A nanobody against a Sphingobium PqqD family chaperone

An arginine stood on a strand at one side of this site, a positive charge beside a row of leucine, isoleucine and methionine side chains. The target was the HPr-rel-A system PqqD family peptide chaperone from an unclassified Sphingobium, and the binder was a nanobody, numbered here sequentially rather than by an antibody scheme. All structures and effects came from prediction, not measurement.

Target: MTVPTRYRAAPATDLIVRALDDITLIYHRPSSQTHMVASPVPEILDALRTTPLTAPLPEREGPGVGSERSEPPAHATQTPAQILTTLSTHFDLGDPATARPVIAAHLEEMVALGLIHRA

Starting nanobody: QVQLQESGGGLVQAGGSLRLSCKASGIDFDDYFFTWYRQAPGKERELVALIADDGITKTVDSVKGRFTISRDNVQNTVYLEMNNLKPEDTAVYYCNAFSLITDEDYWGQGTQVTVSS

Structure prediction before any mutation:
Amino acid sequence: MTVPTRYRAAPATDLIVRALDDITLIYHRPSSQTHMVASPVPEILDALRTTPLTAPLPEREGPGVGSERSEPPAHATQTPAQILTTLSTHFDLGDPATARPVIAAHLEEMVALGLIHRA
Amino acid sequence: QVQLQESGGGLVQAGGSLRLSCKASGIDFDDYFFTWYRQAPGKERELVALIADDGITKTVDSVKGRFTISRDNVQNTVYLEMNNLKPEDTAVYYCNAFSLITDEDYWGQGTQVTVSS
């Protein structure tokens, strides 16, 4: 029995994103590399970056607990199933059983590019 | 002063070929991405092809296999080689230069391509 792989977006301050019609350029500041990507990669990245932080508390205990002062906002981790659910609210992805392995393959490609990380 | 000057447009029969050029001045050419866009009458401007500062290219599906973008960093010129032209390729073609890091964006004046059936 295996626990589903979880993913987290790279910090937003690490990336410059520019959409050009059906392609998107993503510059990764730490590596100085630019990637040319198409749907659904930009949408997956968006899903990981816009996931609400209302799940278990990233900022515990009153003011000053944790390090929100100068740090980028934390991103929640997600499984491929959770990402698929989020994408399905914006796109018609067809049969979930068919879409899930496609999304999972894109997630691993994005890890290889440094756009997201395994949690 | 930054200038992008397109040339090479004209009238051509369907199935023919044209090579567009975009000569850039006033920028550090090697640091820029270049694109070709086109705009047909009554339509919105659409991306055709892109070439990155490191030479990697992308073309849109409608022209894949027929159009090739390239750059010559010695001549500070970007090219669009257009083969097997079709009437639907008729448009004004625009050269665009941009830098991801500085968010600079420059456009040429456009060159007309007309493909007769």

At the start, that arginine, target R18, formed a salt bridge with binder D105 and lay against F98 and L100 of CDR3. Binder F33, L47, L50, I56 and K58 covered target I23, L25, T34 and M36, while binder I101 met target Y27.

Binding was first evaluated for A52->L in CDR2, which was predicted to help. Alanine had only grazed target M36, whereas leucine reached L25, T34 and M36, probably filling hydrophobic space left open before. This became the current lead.

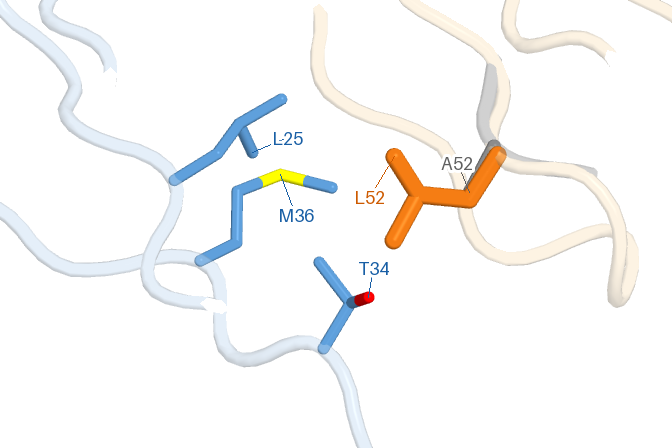
A52->L beside target L25, T34 and M36, with the old side chain gray, the new one orange and the target's residues blue. These views use one predicted model apiece and draw its polar contacts as dashes; the description keeps to bonds found in a majority of the models.

Mutant F33->H + S99->N behaved as an improved binder in the model and became the current lead. In CDR1, phenylalanine had rested on target L25 and T34, but histidine only brushed T34. Position 99 in CDR3 made no lasting contact either way. The contacts did not explain the gain, and neither mutation could be credited separately.

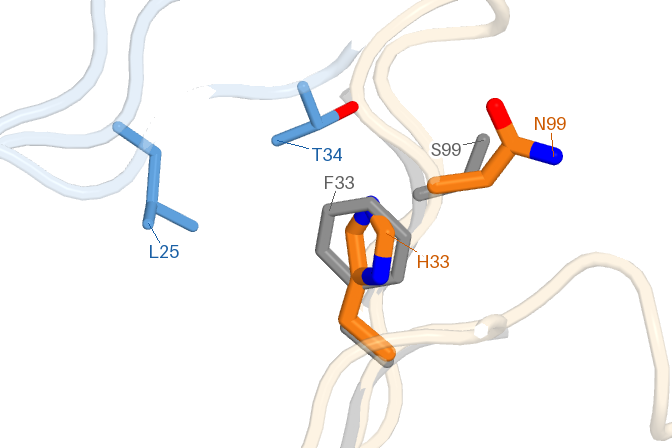
F33->H + S99->N, with target L25 and T34.

According to the prediction, D105->E bound about as well as the current lead, which was retained. The longer acid kept the salt bridge to target R18, suggesting that either length could reach.

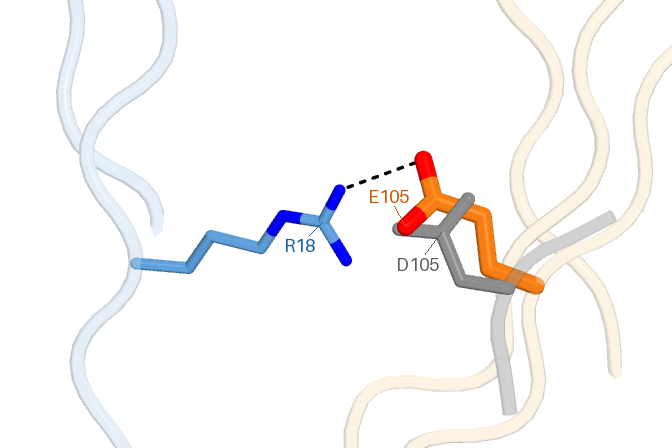
D105->E beside target R18.

With T35->Y in CDR1, predicted binding was far weaker. Threonine had just reached target L20; tyrosine lay against L20 and L25 and hydrogen-bonded to R18. However, binder L47 lost target L20 and D21, and binder L50 lost L20, so the ring probably crowded out its neighbors.

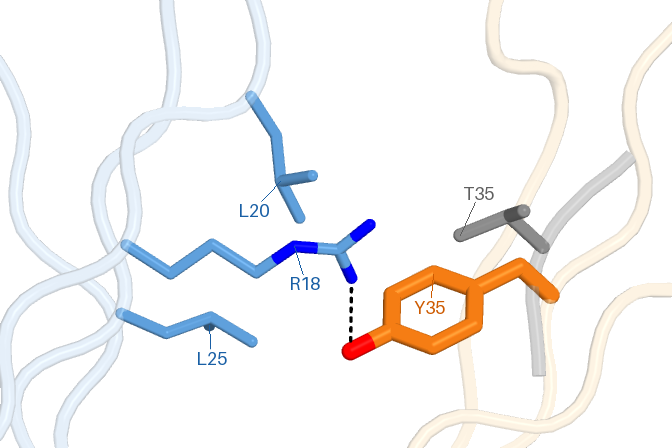
T35->Y with target R18, L20 and L25.

Following L50->S in CDR2, the nanobody was expected to bind much less tightly. Leucine had spanned target L20, L25 and M36, while serine only skimmed L20. A new salt bridge from binder K58 to target D22 apparently could not replace that hydrophobic cover.

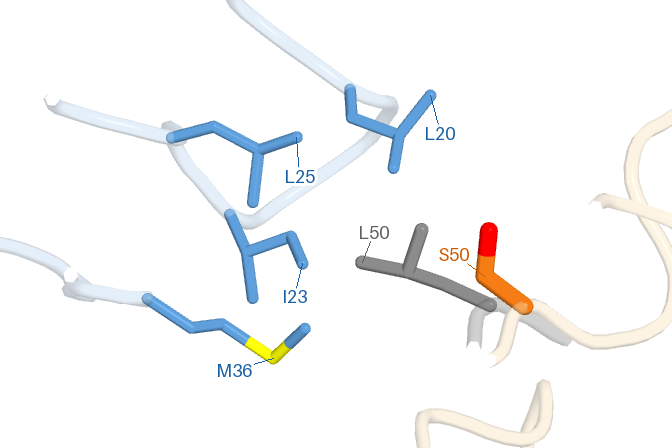
L50->S with target L20, I23, L25 and M36.

For L52->T, the computed outcome was negative for binding. Threonine let go of target T34 and kept only faint contact with L25 and M36. It was probably too short and polar for the space leucine filled.

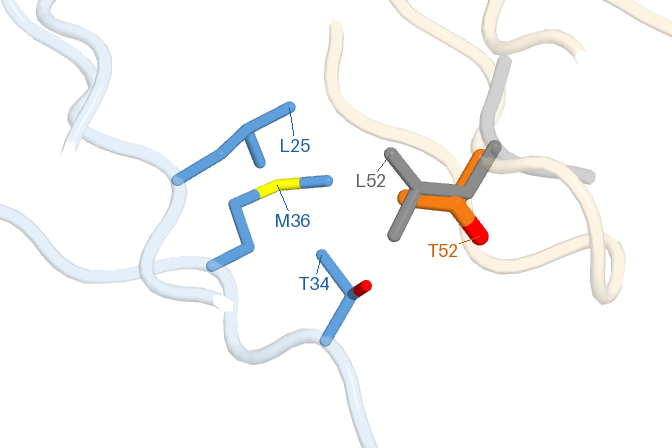
L52->T with target L25, T34 and M36.

N96->W in CDR3 neither helped nor hurt predicted binding, and was not kept. Asparagine had hardly reached target R18, while tryptophan leaned on R18 and L20. Meanwhile binder F98 lost R18 and binder L47 lost target D21 and I23, so gains and losses may have cancelled.

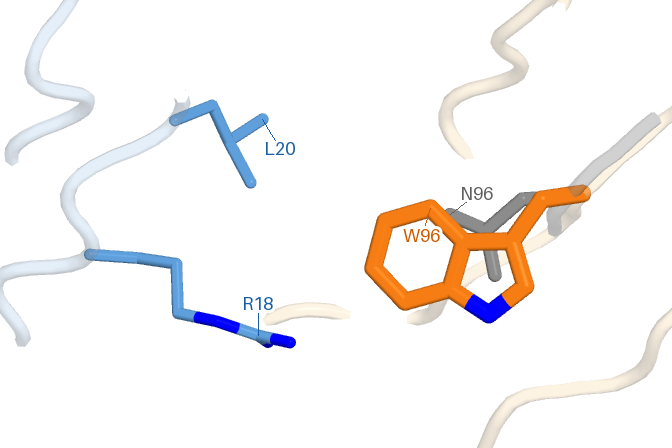
N96->W beside target R18 and L20.

Mutant F98->Y was modelled as a compromised binder. Phenylalanine had contacted target R18, L20 and L25; tyrosine stayed with R18, adding a hydrogen bond, but left both leucines. The hydroxyl may have been unwelcome at the edge of that nonpolar patch.

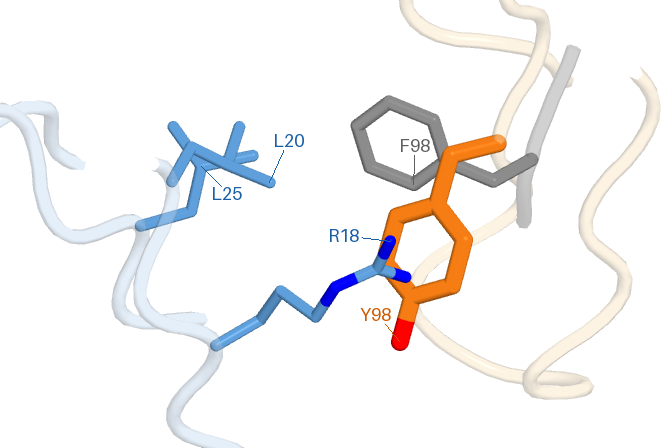
F98->Y with target R18, L20 and L25.

L52->S + F98->N was predicted to bind far worse than the current lead. The model could not place this nanobody reliably, so there were no new contacts to read. Two hydrophobic side chains that had shared target L25 became small and polar, a plausible cause, though their effects could not be separated.

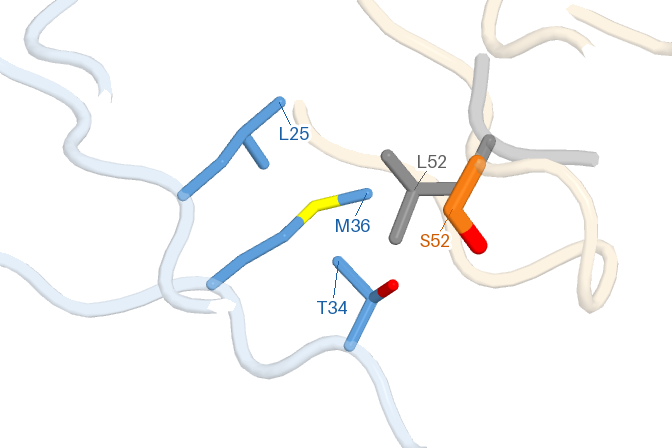
L52->S from this double mutant, with target L25, T34 and M36.

With F98->Y + I101->K, computed binding was much weaker. Tyrosine again traded the target's leucines for a hydrogen bond to R18, while lysine lay against target Y27 as isoleucine had. The drop exceeded that for F98->Y alone, so lysine probably added a cost, perhaps by bringing positive charge toward R18.

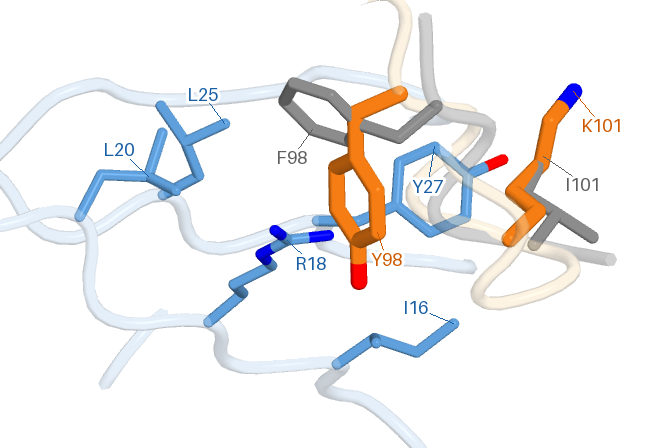
F98->Y + I101->K with target I16, R18, L20, L25 and Y27.

Following L52->H, the nanobody was expected to bind far less tightly. Histidine held target T34 and M36 but lost L25, and its flat, polar ring seemed a poor match for this greasy surface.

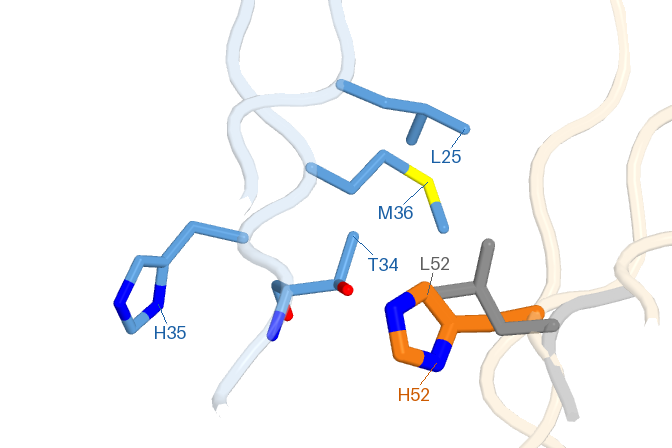
L52->H with target L25, T34, H35 and M36.

For K58->W + I101->L, the computed outcome was flat, leaving the current lead in place. In CDR2, tryptophan kept lysine's contacts with target I23 and M36 and added D22. Leucine took over isoleucine's contact with target Y27. Both positions seemed tolerant, unless opposing effects had cancelled.

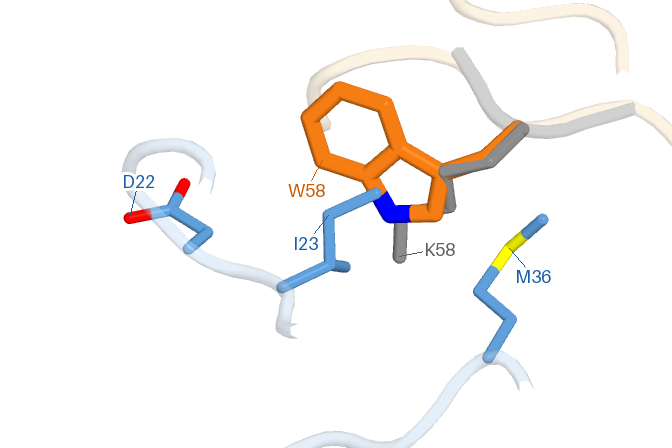
K58->W from this double mutant, with target D22, I23 and M36.

L50->F hurt predicted binding severely. The ring kept target L20 and M36 but exchanged L25 for I23, which binder L47 then lost. Since serine had also fared badly here, the position appeared to need leucine's shape as well as its hydrophobicity.

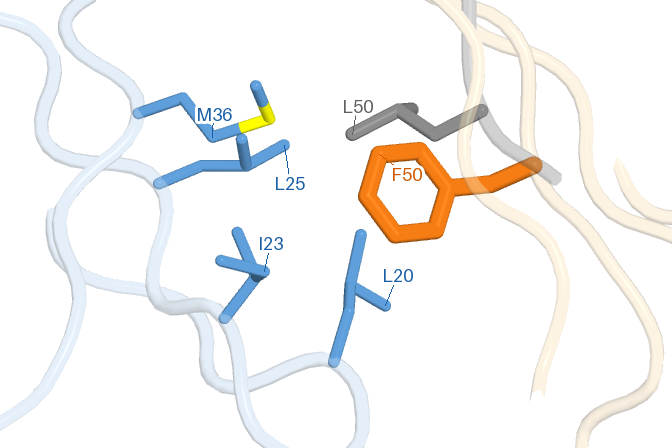
L50->F with target L20, I23, L25 and M36.

Mutant L52->F + T57->I behaved as a weaker binder in the model. Phenylalanine retained only target L25 among leucine's partners. Further along CDR2, threonine's light touch on target M36 vanished with isoleucine, and binder L50 lost M36 too, leaving the methionine less well covered.

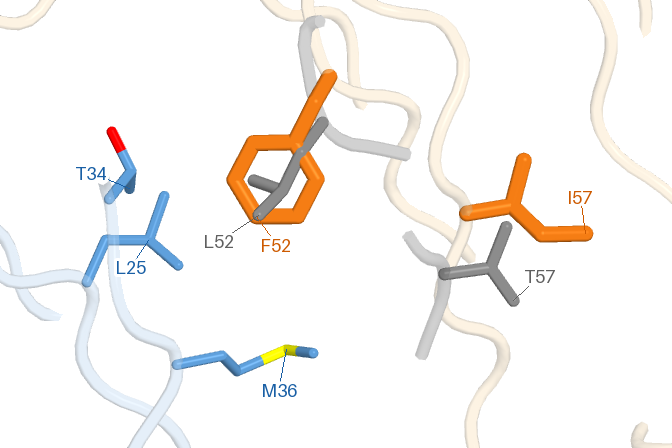
L52->F + T57->I with target L25, T34 and M36.

According to the prediction, L52->F + N96->Y bound far worse than the current lead. Phenylalanine again reached only target L25, and binder L50 again lost M36. Tyrosine turned asparagine's marginal contact with target R18 into a hydrogen bond, and binder D103 gained a salt bridge there, but these evidently did not compensate.

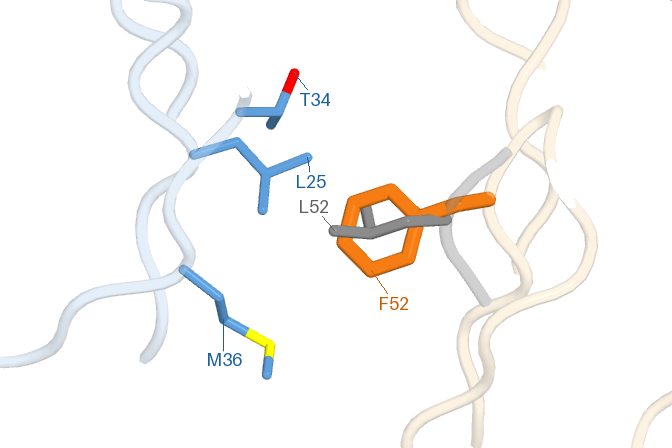
L52->F from this double mutant, with target L25, T34 and M36.

With L52->N + K58->D, modelled binding was far weaker. Asparagine replaced leucine's nonpolar contacts with a hydrogen bond to the backbone of target T34. Aspartate still met target I23 and M36, but put an acid near D22, where lysine had been seen to pair. Either mutation could have contributed.

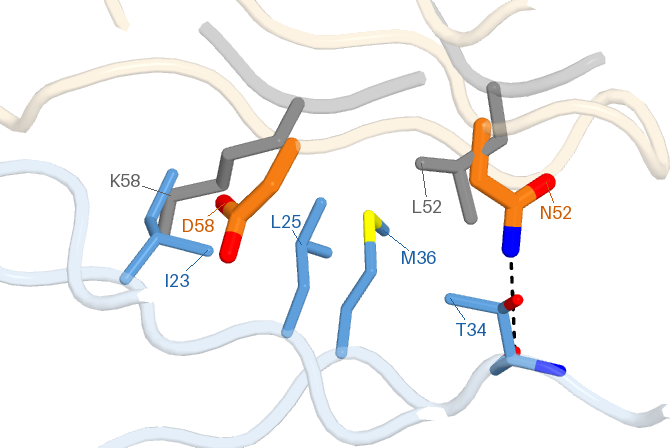
L52->N + K58->D with target I23, L25, T34 and M36.

Following L52->F alone, the nanobody was expected to bind less tightly. This time the ring reached target L25, T34 and M36, as leucine had, yet binder L50 still lost M36. That loss recurred in every mutant with F52, suggesting that the ring crowded its neighbor.

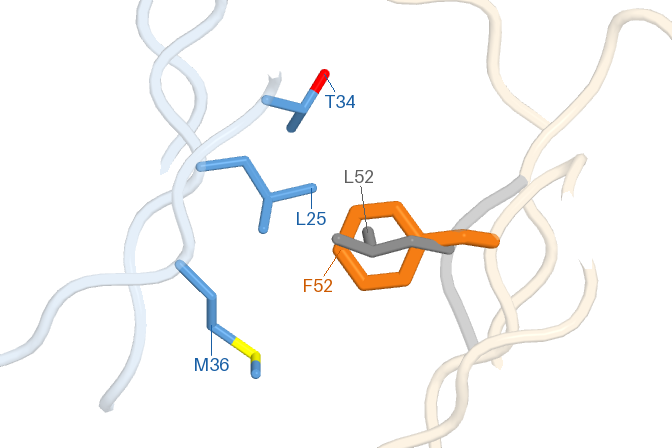
L52->F with target L25, T34 and M36.

For F98->L + D105->E, the computed outcome was positive, and this became the current lead. Leucine kept only target R18 of phenylalanine's partners, and glutamate preserved the salt bridge. Binder D103 also paired with R18, and binder L100 gained target I16 and Y27, although binder L50 lost L20 and L25. D105->E alone had been neutral, which pointed to F98->L or the combination. Similar CDR3 contacts had appeared in weaker mutants, so they did not fully explain the gain. Tyrosine had also left the target's leucines, so its penalty more likely lay in its polar tip or bulk.

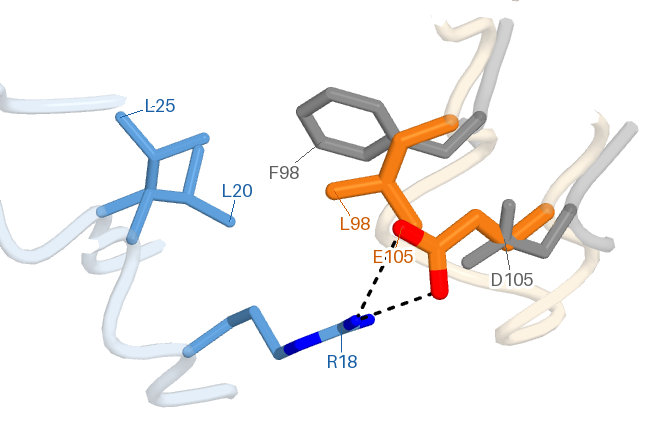
F98->L + D105->E with target R18, L20 and L25.

That mutant was the best overall, carrying F33->H + A52->L + F98->L + S99->N + D105->E. It was predicted to bind far better than the starting nanobody, with a confidently modelled interface.

Final nanobody: QVQLQESGGGLVQAGGSLRLSCKASGIDFDDYHFTWYRQAPGKERELVALILDDGITKTVDSVKGRFTISRDNVQNTVYLEMNNLKPEDTAVYYCNALNLITDEEYWGQGTQVTVSS

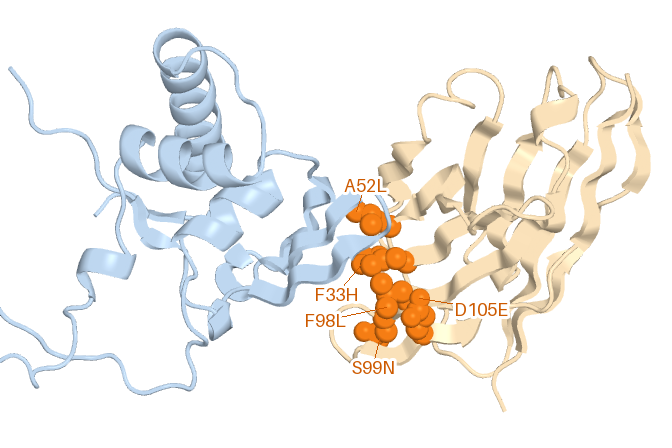
The final complex, with the target pale blue, the binder pale orange and side chains that differ from the start as orange spheres.

Overall, the predictions favored leucine-sized hydrophobic side chains across this site. The clearest cases were binder L52, against target L25, T34 and M36, and its neighbor L50, where smaller, polar and aromatic alternatives all did worse. In the final model, framework L47 covered target L20, D21 and I23, with a backbone hydrogen bond to D21, and binder I56 and K58 helped cover M36. Binder L100 and I101 supplied nonpolar cover for target I16 and Y27.

Around target R18, the favored arrangement was a nonpolar residue at binder position 98, leucine in the best design, with acids at 103 and 105. The predictions argued against tyrosine at binder position 35 or 98 and, less directly, lysine at 101. Above all, they disfavored gaining a hydrogen bond or an extra ring at the expense of the neighboring hydrophobic fit.